An arginine on a beta strand, with a glutamate nearby, gave this site on the Pseudomonadaceae carbon storage regulator its character: a pair of opposite charges amid small polar and greasy side chains. The binder was an antibody Fv, numbered here sequentially along each chain.

Target sequence: MGYLTLSRRPGEKLRLTVAPGANLDDLVRHLTTDGVTIMCGEVSGGRVRLAIHAPAELKVLRAELMEDTSTEV

Starting antibody: VH: QVQLVESGGGVVQPGRSLRLSCAASGFTFSDFNMHWVRQAPGKGLEWVALIRDDGSEKYYSDSVKGRFTISRDNSKNTLYLQLKSLRPDDTAVYYCVGRHVDDGDGLIQHWGQGTLVTVSS VL: DIQMTQSPSSLSASIGDRVTITCRASRHIAVFLNWYQHKPGRAPKLLIYEASKLQAGVPSRFSGSGSGTDFTFTISSLQPEDFATYYCQQDAINNKAFGGGTKVDIK

Co-folded model of the target and the binder:
Amino acid sequence: MGYLTLSRRPGEKLRLTVAPGANLDDLVRHLTTDGVTIMCGEVSGGRVRLAIHAPAELKVLRAELMEDTSTEV
Amino acid sequence: QVQLVESGGGVVQPGRSLRLSCAASGFTFSDFNMHWVRQAPGKGLEWVALIRDDGSEKYYSDSVKGRFTISRDNSKNTLYLQLKSLRPDDTAVYYCVGRHVDDGDGLIQHWGQGTLVTVSS
Amino acid sequence: DIQMTQSPSSLSASIGDRVTITCRASRHIAVFLNWYQHKPGRAPKLLIYEASKLQAGVPSRFSGSGSGTDFTFTISSLQPEDFATYYCQQDAINNKAFGGGTKVDIK
Repeated sequence: MGYLTLSRRPGEKLRLTVAPGANLDDLVRHLTTDGVTIMCGEVSGGRVRLAIHAPAELKVLRAELMEDTSTEV
Repeated sequence: QVQLVESGGGVVQPGRSLRLSCAASGFTFSDFNMHWVRQAPGKGLEWVALIRDDGSEKYYSDSVKGRFTISRDNSKNTLYLQLKSLRPDDTAVYYCVGRHVDDGDGLIQHWGQGTLVTVSS
Repeated sequence: DIQMTQSPSSLSASIGDRVTITCRASRHIAVFLNWYQHKPGRAPKLLIYEASKLQAGVPSRFSGSGSGTDFTFTISSLQPEDFATYYCQQDAINNKAFGGGTKVDIK
């Protein structure tokens, strides 16, 4: 698994959710061994760049994508 | 057509000052963070300075901090670099670089052709 | 600040060879690393951003990999037009340091 990159403005959200069909035992094991890492990068134009390293059993989405179909990550 | 055109380079004596300009056209200048990058003869690329899209923050490499000042005028679509207390090791081609602030699909980045600054006795 | 250590400083290779260049960051930069090609008399050209993402219009023989502190740039089959100097650049923090460069000569 690699890094997902995106940027966020104040008030914008990320959502972590269990990927469809994920093995829950694998999820717990990967969270216990590796966890989830969120790195803050450059701040520019009122936005922060984020790099997120998470187990394949987790899906990382922009919260507006879950509530609004016009934006994707 | 996107263009960044640097000007103001030339031959100057050590200790003197120069002001470089970079004229932008073909894109929305105020959506871009702007950088200066230089390359001395026979050397690699060196990042010099950064100014945010709105001019709110400025950053410098240690090699130029205190001597160079980056600035921008968004009403004129122009980036500036004021070079003071010039040394022979400031001799380089200076590139103007724009990077879009939005992190959509792909990195939008524009480079100028460079302007030569020569600092010699 | 973050220092970038790039190796080798130069190499020679034949047309069709696989070429590998490495870059190491002094601190963790996740995937915030760019690769550039620079030919004499021209402005540098961005090839790879975010460690592995190919810039539009760049041939697929160019690729990048790695995360954290160790990064690799690869040309899968060297072409005559690939004679150039290649640079990595960290893009995680505001001080956008470049690696020292790798000059690729074609035998």

All structures were computed, and every change in binding reflects a prediction of the interface rather than a measurement.

In the starting model, that arginine, target R49, formed salt bridges with light-chain E50 and D91, while the glutamate, target E42, paired with heavy-chain R52 and light-chain K96. Light-chain CDR-L1 lay across target Y3, T5, M39 and A51. Each step was compared with the reference, the best design up to that point, which was initially the starting antibody.

Step 1 combined heavy-chain D53→L with light-chain A30→G. D53, in CDR-H2, only grazed target G45, whereas A30, in CDR-L1, rested against target Y3 and M39. The predicted verdict was destabilizing for binding. No reliable pose emerged. Glycine may have cost a snug methyl contact and loosened the loop, though the leucine could also have contributed.

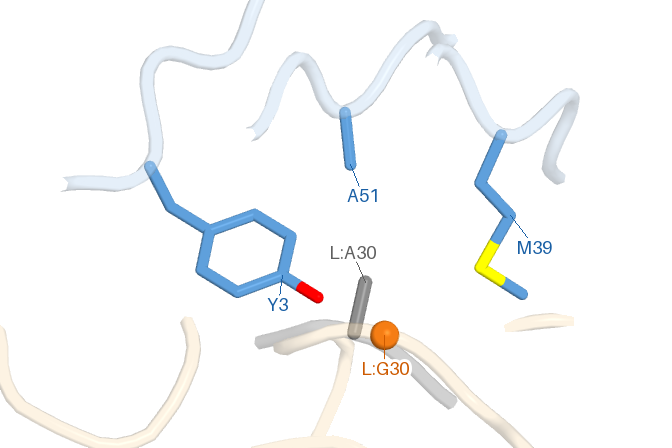
Light-chain A30→G near target Y3, M39 and A51, with the old side chain gray, the new one orange and target residues blue. Only one of the repeated predictions is pictured each time, with dashes for its possible hydrogen bonds; the text counts only contacts that most of the models share.

Step 2 made light-chain V31→A and F32→G, both in CDR-L1. V31 leaned on target Y3, and the F32 ring lay against target T5, M39, R49 and A51. The pair presumably made the binder far inferior to the reference. The complex could not be modelled with confidence, probably because trimming both side chains removed much of the loop's nonpolar contact surface.

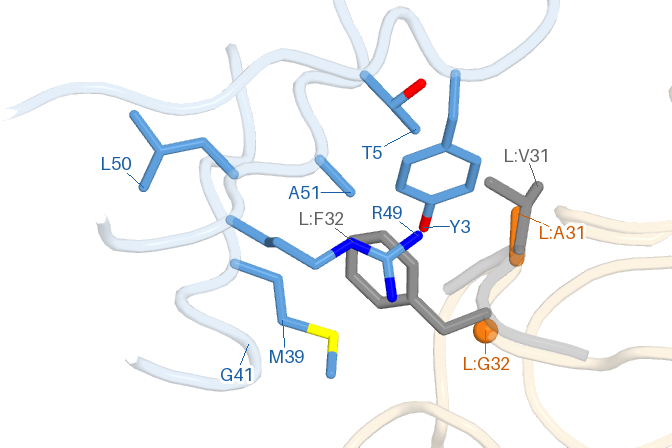
Light-chain F32→G and V31→A, laid onto the reference pose, near target Y3, T5, M39 and R49.

Step 3 was heavy-chain L50→I, at a CDR-H2 position that just brushed target E42. This variant was predicted to be about the same as the reference in binding. Isoleucine stayed equally marginal, so moving the branch point apparently mattered little. Leucine was retained.

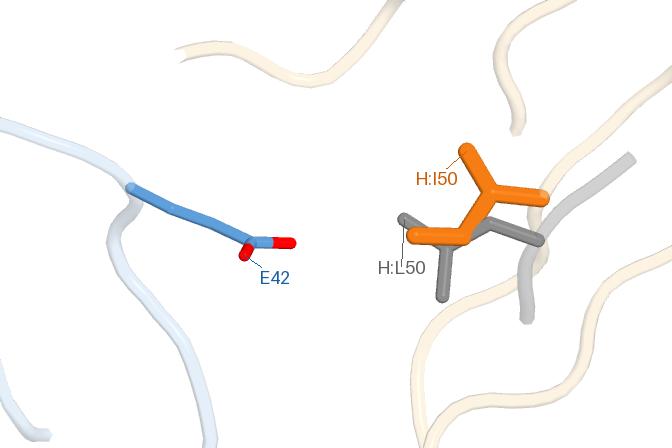
Heavy-chain L50→I beside target E42.

Step 4 changed light-chain I29→T, A30→E and F32→L. Within CDR-L1, I29 scarcely reached target M39, A30 contacted target Y3 and M39, and F32 spanned target T5, M39, R49 and A51. The variant was expected to show much weaker binding than the reference. Its placement was uncertain. A carboxylate on a greasy patch and the loss of a flat ring were both plausible causes.

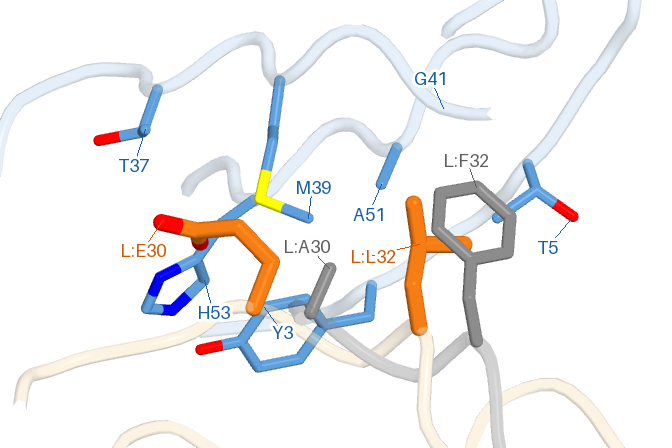
Light-chain F32→L and A30→E near target Y3, T5, M39 and A51.

Step 5 paired light-chain A30→F with light-chain K96→N. The alanine sat against target Y3 and M39, and the lysine, in CDR-L3, formed a salt bridge with target E42. With these mutations in place, the prediction left the reference as by far the better binder. There was no dependable pose to inspect. Phenylalanine may have crowded a space that fitted a methyl group, while asparagine is shorter than lysine and lacks its charge.

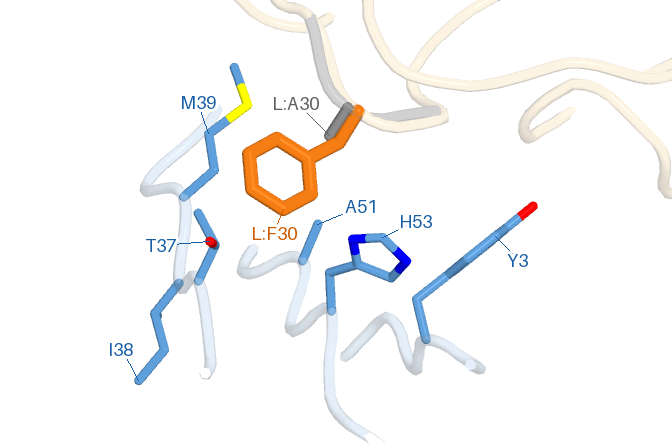
Light-chain A30→F near target Y3, M39 and A51.

Step 6 introduced light-chain H28→Y and A92→Q. H28, in CDR-L1, hydrogen-bonded to target Y3, and A92, in CDR-L3, made a backbone-to-backbone hydrogen bond with target E42. This one was computed to bind the target worse, and its pose was unresolved. Glutamine keeps the same backbone groups, but a longer side chain might have hindered their close approach. This step alone could not separate the two mutations.

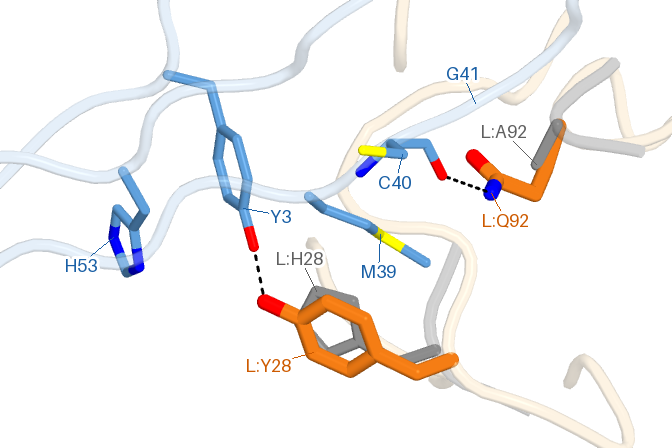
Light-chain A92→Q and H28→Y near target Y3, M39 and G41.

Step 7 brought light-chain V31→Y and N94→R. V31 packed against target Y3, while N94, in CDR-L3, lay at the fringe of target E42. The change was predicted to be strongly destabilizing for binding. No trustworthy complex formed in the model. Tyrosine may have been too bulky for the valine's place, and any attraction between the new arginine and E42 was apparently no rescue.

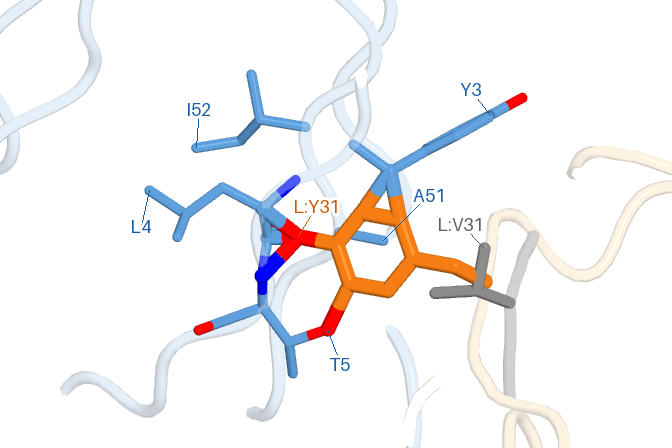
Light-chain V31→Y near target Y3, T5 and A51.

Step 8 joined heavy-chain R52→Q to light-chain A30→R and V31→Y. R52, in CDR-H2, lay against target E42 and S44, salt-bridged E42 and hydrogen-bonded to the target V43 backbone. A30 and V31 both touched target Y3, with A30 also reaching M39. For binding, the combination was presumably far inferior to the reference. The model settled on no convincing arrangement. Losing the charge facing E42 and enlarging two closely packed residues could each have done harm.

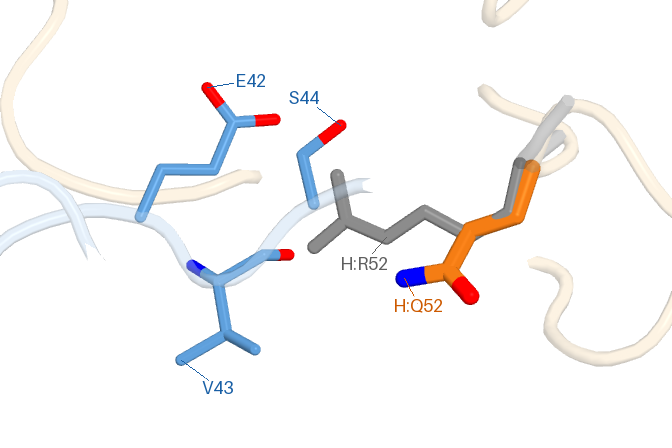
Heavy-chain R52→Q, laid onto the reference pose, beside target E42, V43 and S44.

Step 9 was light-chain E50→M alone. This CDR-L2 glutamate packed against and hydrogen-bonded to target T5, and formed a salt bridge with target R49. The variant was a weaker predicted binder than the reference. Although its pose was unreliable, the loss belonged to this one mutation. Methionine offers similar length without the carboxylate, suggesting that the polar interactions were what counted.

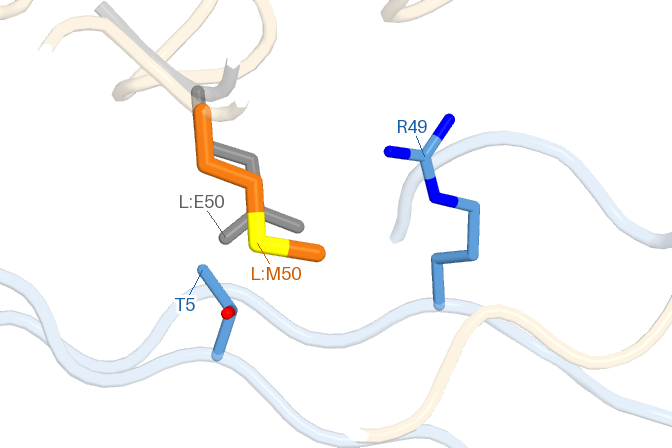
Light-chain E50→M beside target T5 and R49.

Step 10 combined heavy-chain R99→K with light-chain A30→L and E50→Y. R99, in CDR-H3, sat near the like charge of target R49. A30 touched target Y3 and M39, and E50 engaged target T5 and R49. Binding was expected to be far weaker than the reference's. Again the docking was uncertain. Lysine preserved the positive charge, so the likelier culprits were the lost carboxylate and the added bulk at light-chain position 30.

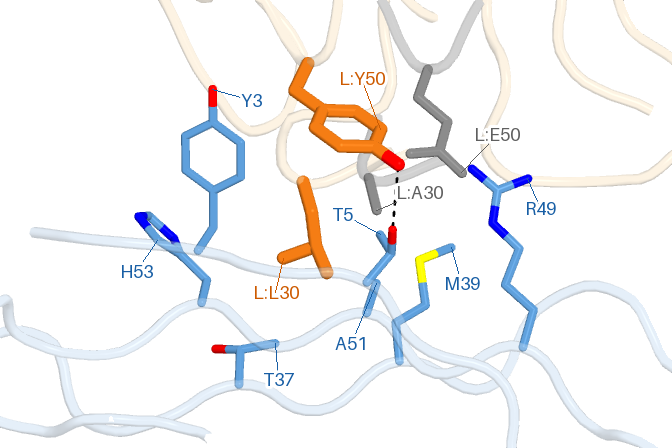
Light-chain A30→L and E50→Y near target Y3, T5, M39 and R49.

Step 11 made light-chain K96→H, replacing the lysine that salt-bridged target E42. With this mutation, the reference was roughly matched in predicted binding. Histidine hydrogen-bonded to E42, and light-chain D91 no longer sat close to that like-charged glutamate. A hydrogen bond thus seemed sufficient here, perhaps helped by reduced repulsion. Lysine stayed in the reference.

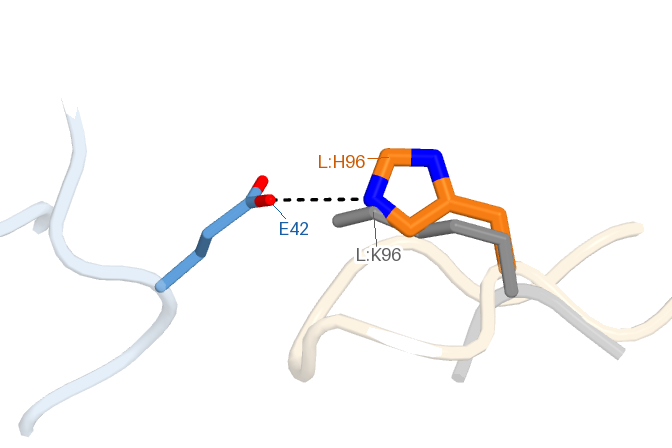
Light-chain K96→H beside target E42.

Step 12 paired light-chain H28→Y with light-chain N94→D. The histidine hydrogen-bonded to target Y3, and the asparagine hardly met target E42. This variant was modelled as binding the target better, and it became the reference. Y28 kept the hydrogen bond and added packing against target M39, while D94 stayed peripheral. The larger ring was the likelier source of the gain, although it was not tested alone. In hindsight, this pointed to A92→Q as the trouble in step 6.

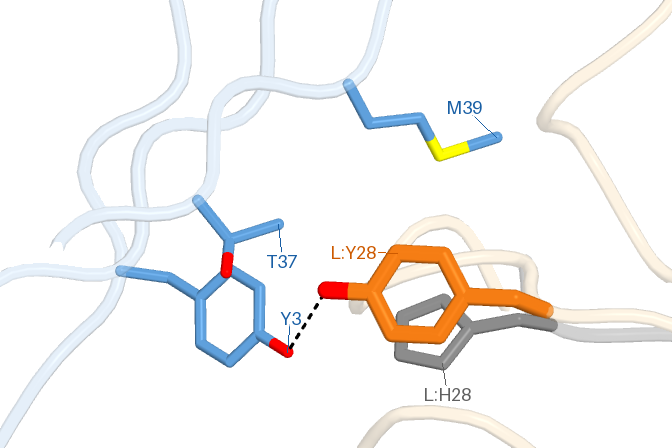
Light-chain H28→Y near target Y3, T37 and M39.

Step 13 moved to CDR-H3 with heavy-chain V101→I and D103→E. V101 only skimmed target S44, as D103 did target S7 and R49. The predicted verdict was neutral for binding, and neither mutation was kept. I101 remained marginal, but E103 packed against target L6, hydrogen-bonded to S7 and salt-bridged R49. Those contacts did not explain the absence of a gain.

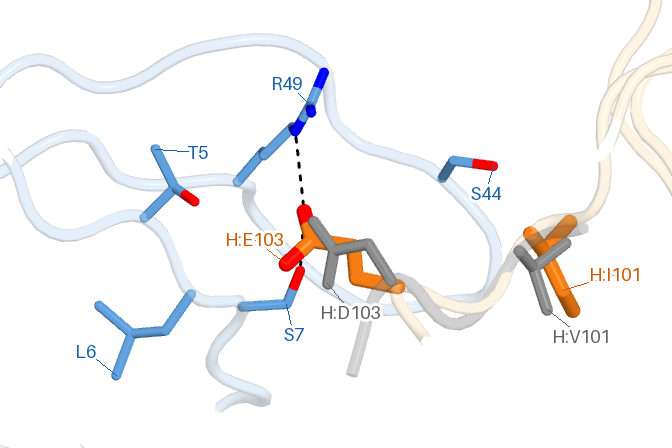
Heavy-chain D103→E and V101→I near target L6, S7, S44 and R49.

Step 14 changed heavy-chain R99→E, D102→T and D103→W. R99 lay near positively charged target R49, D102 brushed target R47, and D103 brushed target S7 and R49. The trio presumably made the binder far superior to the reference, and all three were carried forward. W103 packed against target S7, E42, S44, R47 and R49, while T102 remained at the edge. Heavy-chain V101 gained a backbone hydrogen bond to target S44 and packing on G45. E99, however, sat near the like charge of target E42, and light-chain D91 lost its backbone hydrogen bond to R49 while moving away from E42. The broad indole, well suited to lying against arginine side chains, was the most plausible contributor, though it was not isolated.

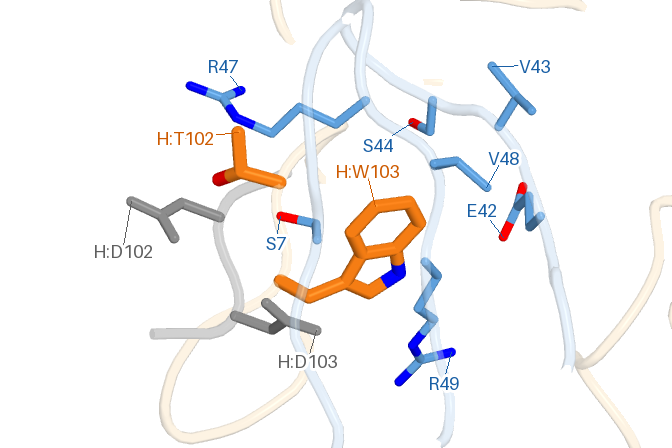
Heavy-chain D103→W and D102→T near target S7, E42, S44, R47 and R49.

Step 15 combined heavy-chain V101→I with light-chain I29→V and F32→M. V101 now engaged target S44 and G45, I29 grazed target M39, and F32 covered target T5, M39, R49 and A51. The variant was a much weaker predicted binder than the reference. M32 held on to R49 alone, and I101 kept the backbone hydrogen bond but lost the G45 packing. V29 stayed marginal, and light-chain A30 picked up contact with M39. A flexible methionine probably could not replace the ring's broad face.

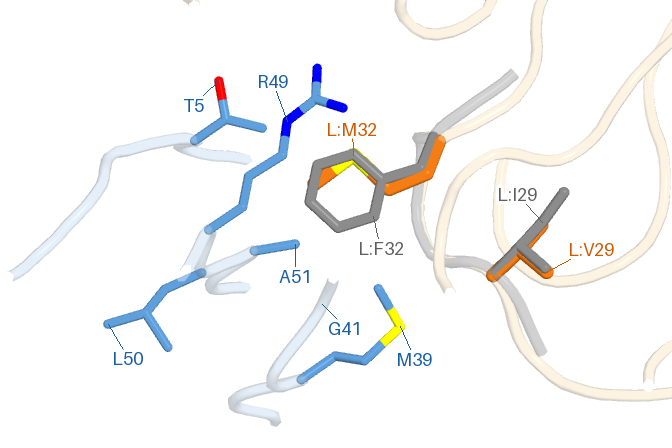
Light-chain F32→M and I29→V near target T5, M39, R49 and A51.

Step 16 was heavy-chain E99→R, reverting the glutamate that lay near target E42. It was expected to give stronger binding than the reference, and it was adopted. Arginine again sat near target R49, but light-chain D91, once more close to E42, recovered its backbone hydrogen bond to R49, and light-chain F32 gained contact with target L50. Since either residue at position 99 faced a like charge, better seating of the light chain was a plausible explanation. Step 14 had apparently gained despite its glutamate.

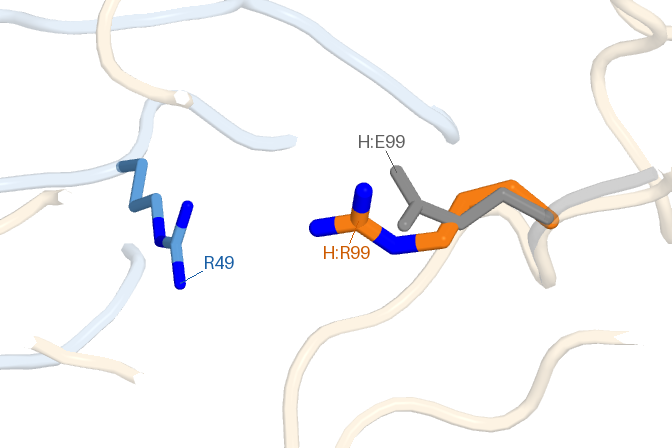
Heavy-chain E99→R beside target R49.

Step 17 paired heavy-chain L50→F with light-chain F32→A. The leucine made only glancing contact with target E42, while F32 lay on target T5, R49, L50 and A51. With both mutations, the reference remained by a wide margin the better predicted binder. No credible pose was obtained. Removing the light-chain ring fitted the earlier losses at that position, although the new heavy-chain ring might also have crowded its neighbours.

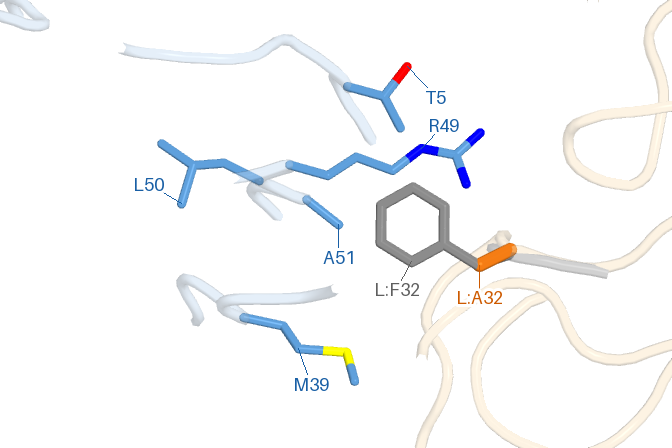
Light-chain F32→A, laid onto the reference pose, near target T5, R49, L50 and A51.

The best design was therefore that of step 16, which carried heavy-chain D102→T and D103→W with light-chain H28→Y and N94→D. Its interface was modelled confidently, and its predicted binding was far better than that of the starting antibody.

Final antibody: VH: QVQLVESGGGVVQPGRSLRLSCAASGFTFSDFNMHWVRQAPGKGLEWVALIRDDGSEKYYSDSVKGRFTISRDNSKNTLYLQLKSLRPDDTAVYYCVGRHVTWGDGLIQHWGQGTLVTVSS VL: DIQMTQSPSSLSASIGDRVTITCRASRYIAVFLNWYQHKPGRAPKLLIYEASKLQAGVPSRFSGSGSGTDFTFTISSLQPEDFATYYCQQDAIDNKAFGGGTKVDIK

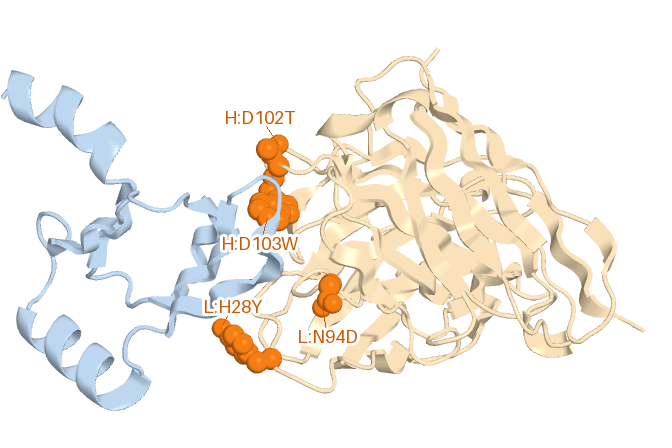
The whole final complex, with the target pale blue, the binder pale orange and side chains that differ from the start shown as orange spheres.

Taken together, the predictions favored aromatic faces on the target's strands: tryptophan at heavy-chain 103 against R47 and R49, phenylalanine at light-chain 32 over T5, R49 and A51, and tyrosine at light-chain 28 against Y3 and M39. Each was varied only alongside other mutations, but every variant lacking F32 fared far worse. The best models also kept compact side chains at light-chain A30, V31 and A92, and at heavy-chain V101.

Around the charged pair, the predictions favored a carboxylate at light-chain 50 for target T5 and R49, with light-chain D91 also bridging to R49. Target E42 was served by heavy-chain R52 and by lysine or histidine at light-chain 96, and arginine was preferred to glutamate at heavy-chain 99. The changes to avoid, on this evidence, were removing the F32 ring, neutralizing E50, and either enlarging or trimming the residues at light-chain 30 and 31.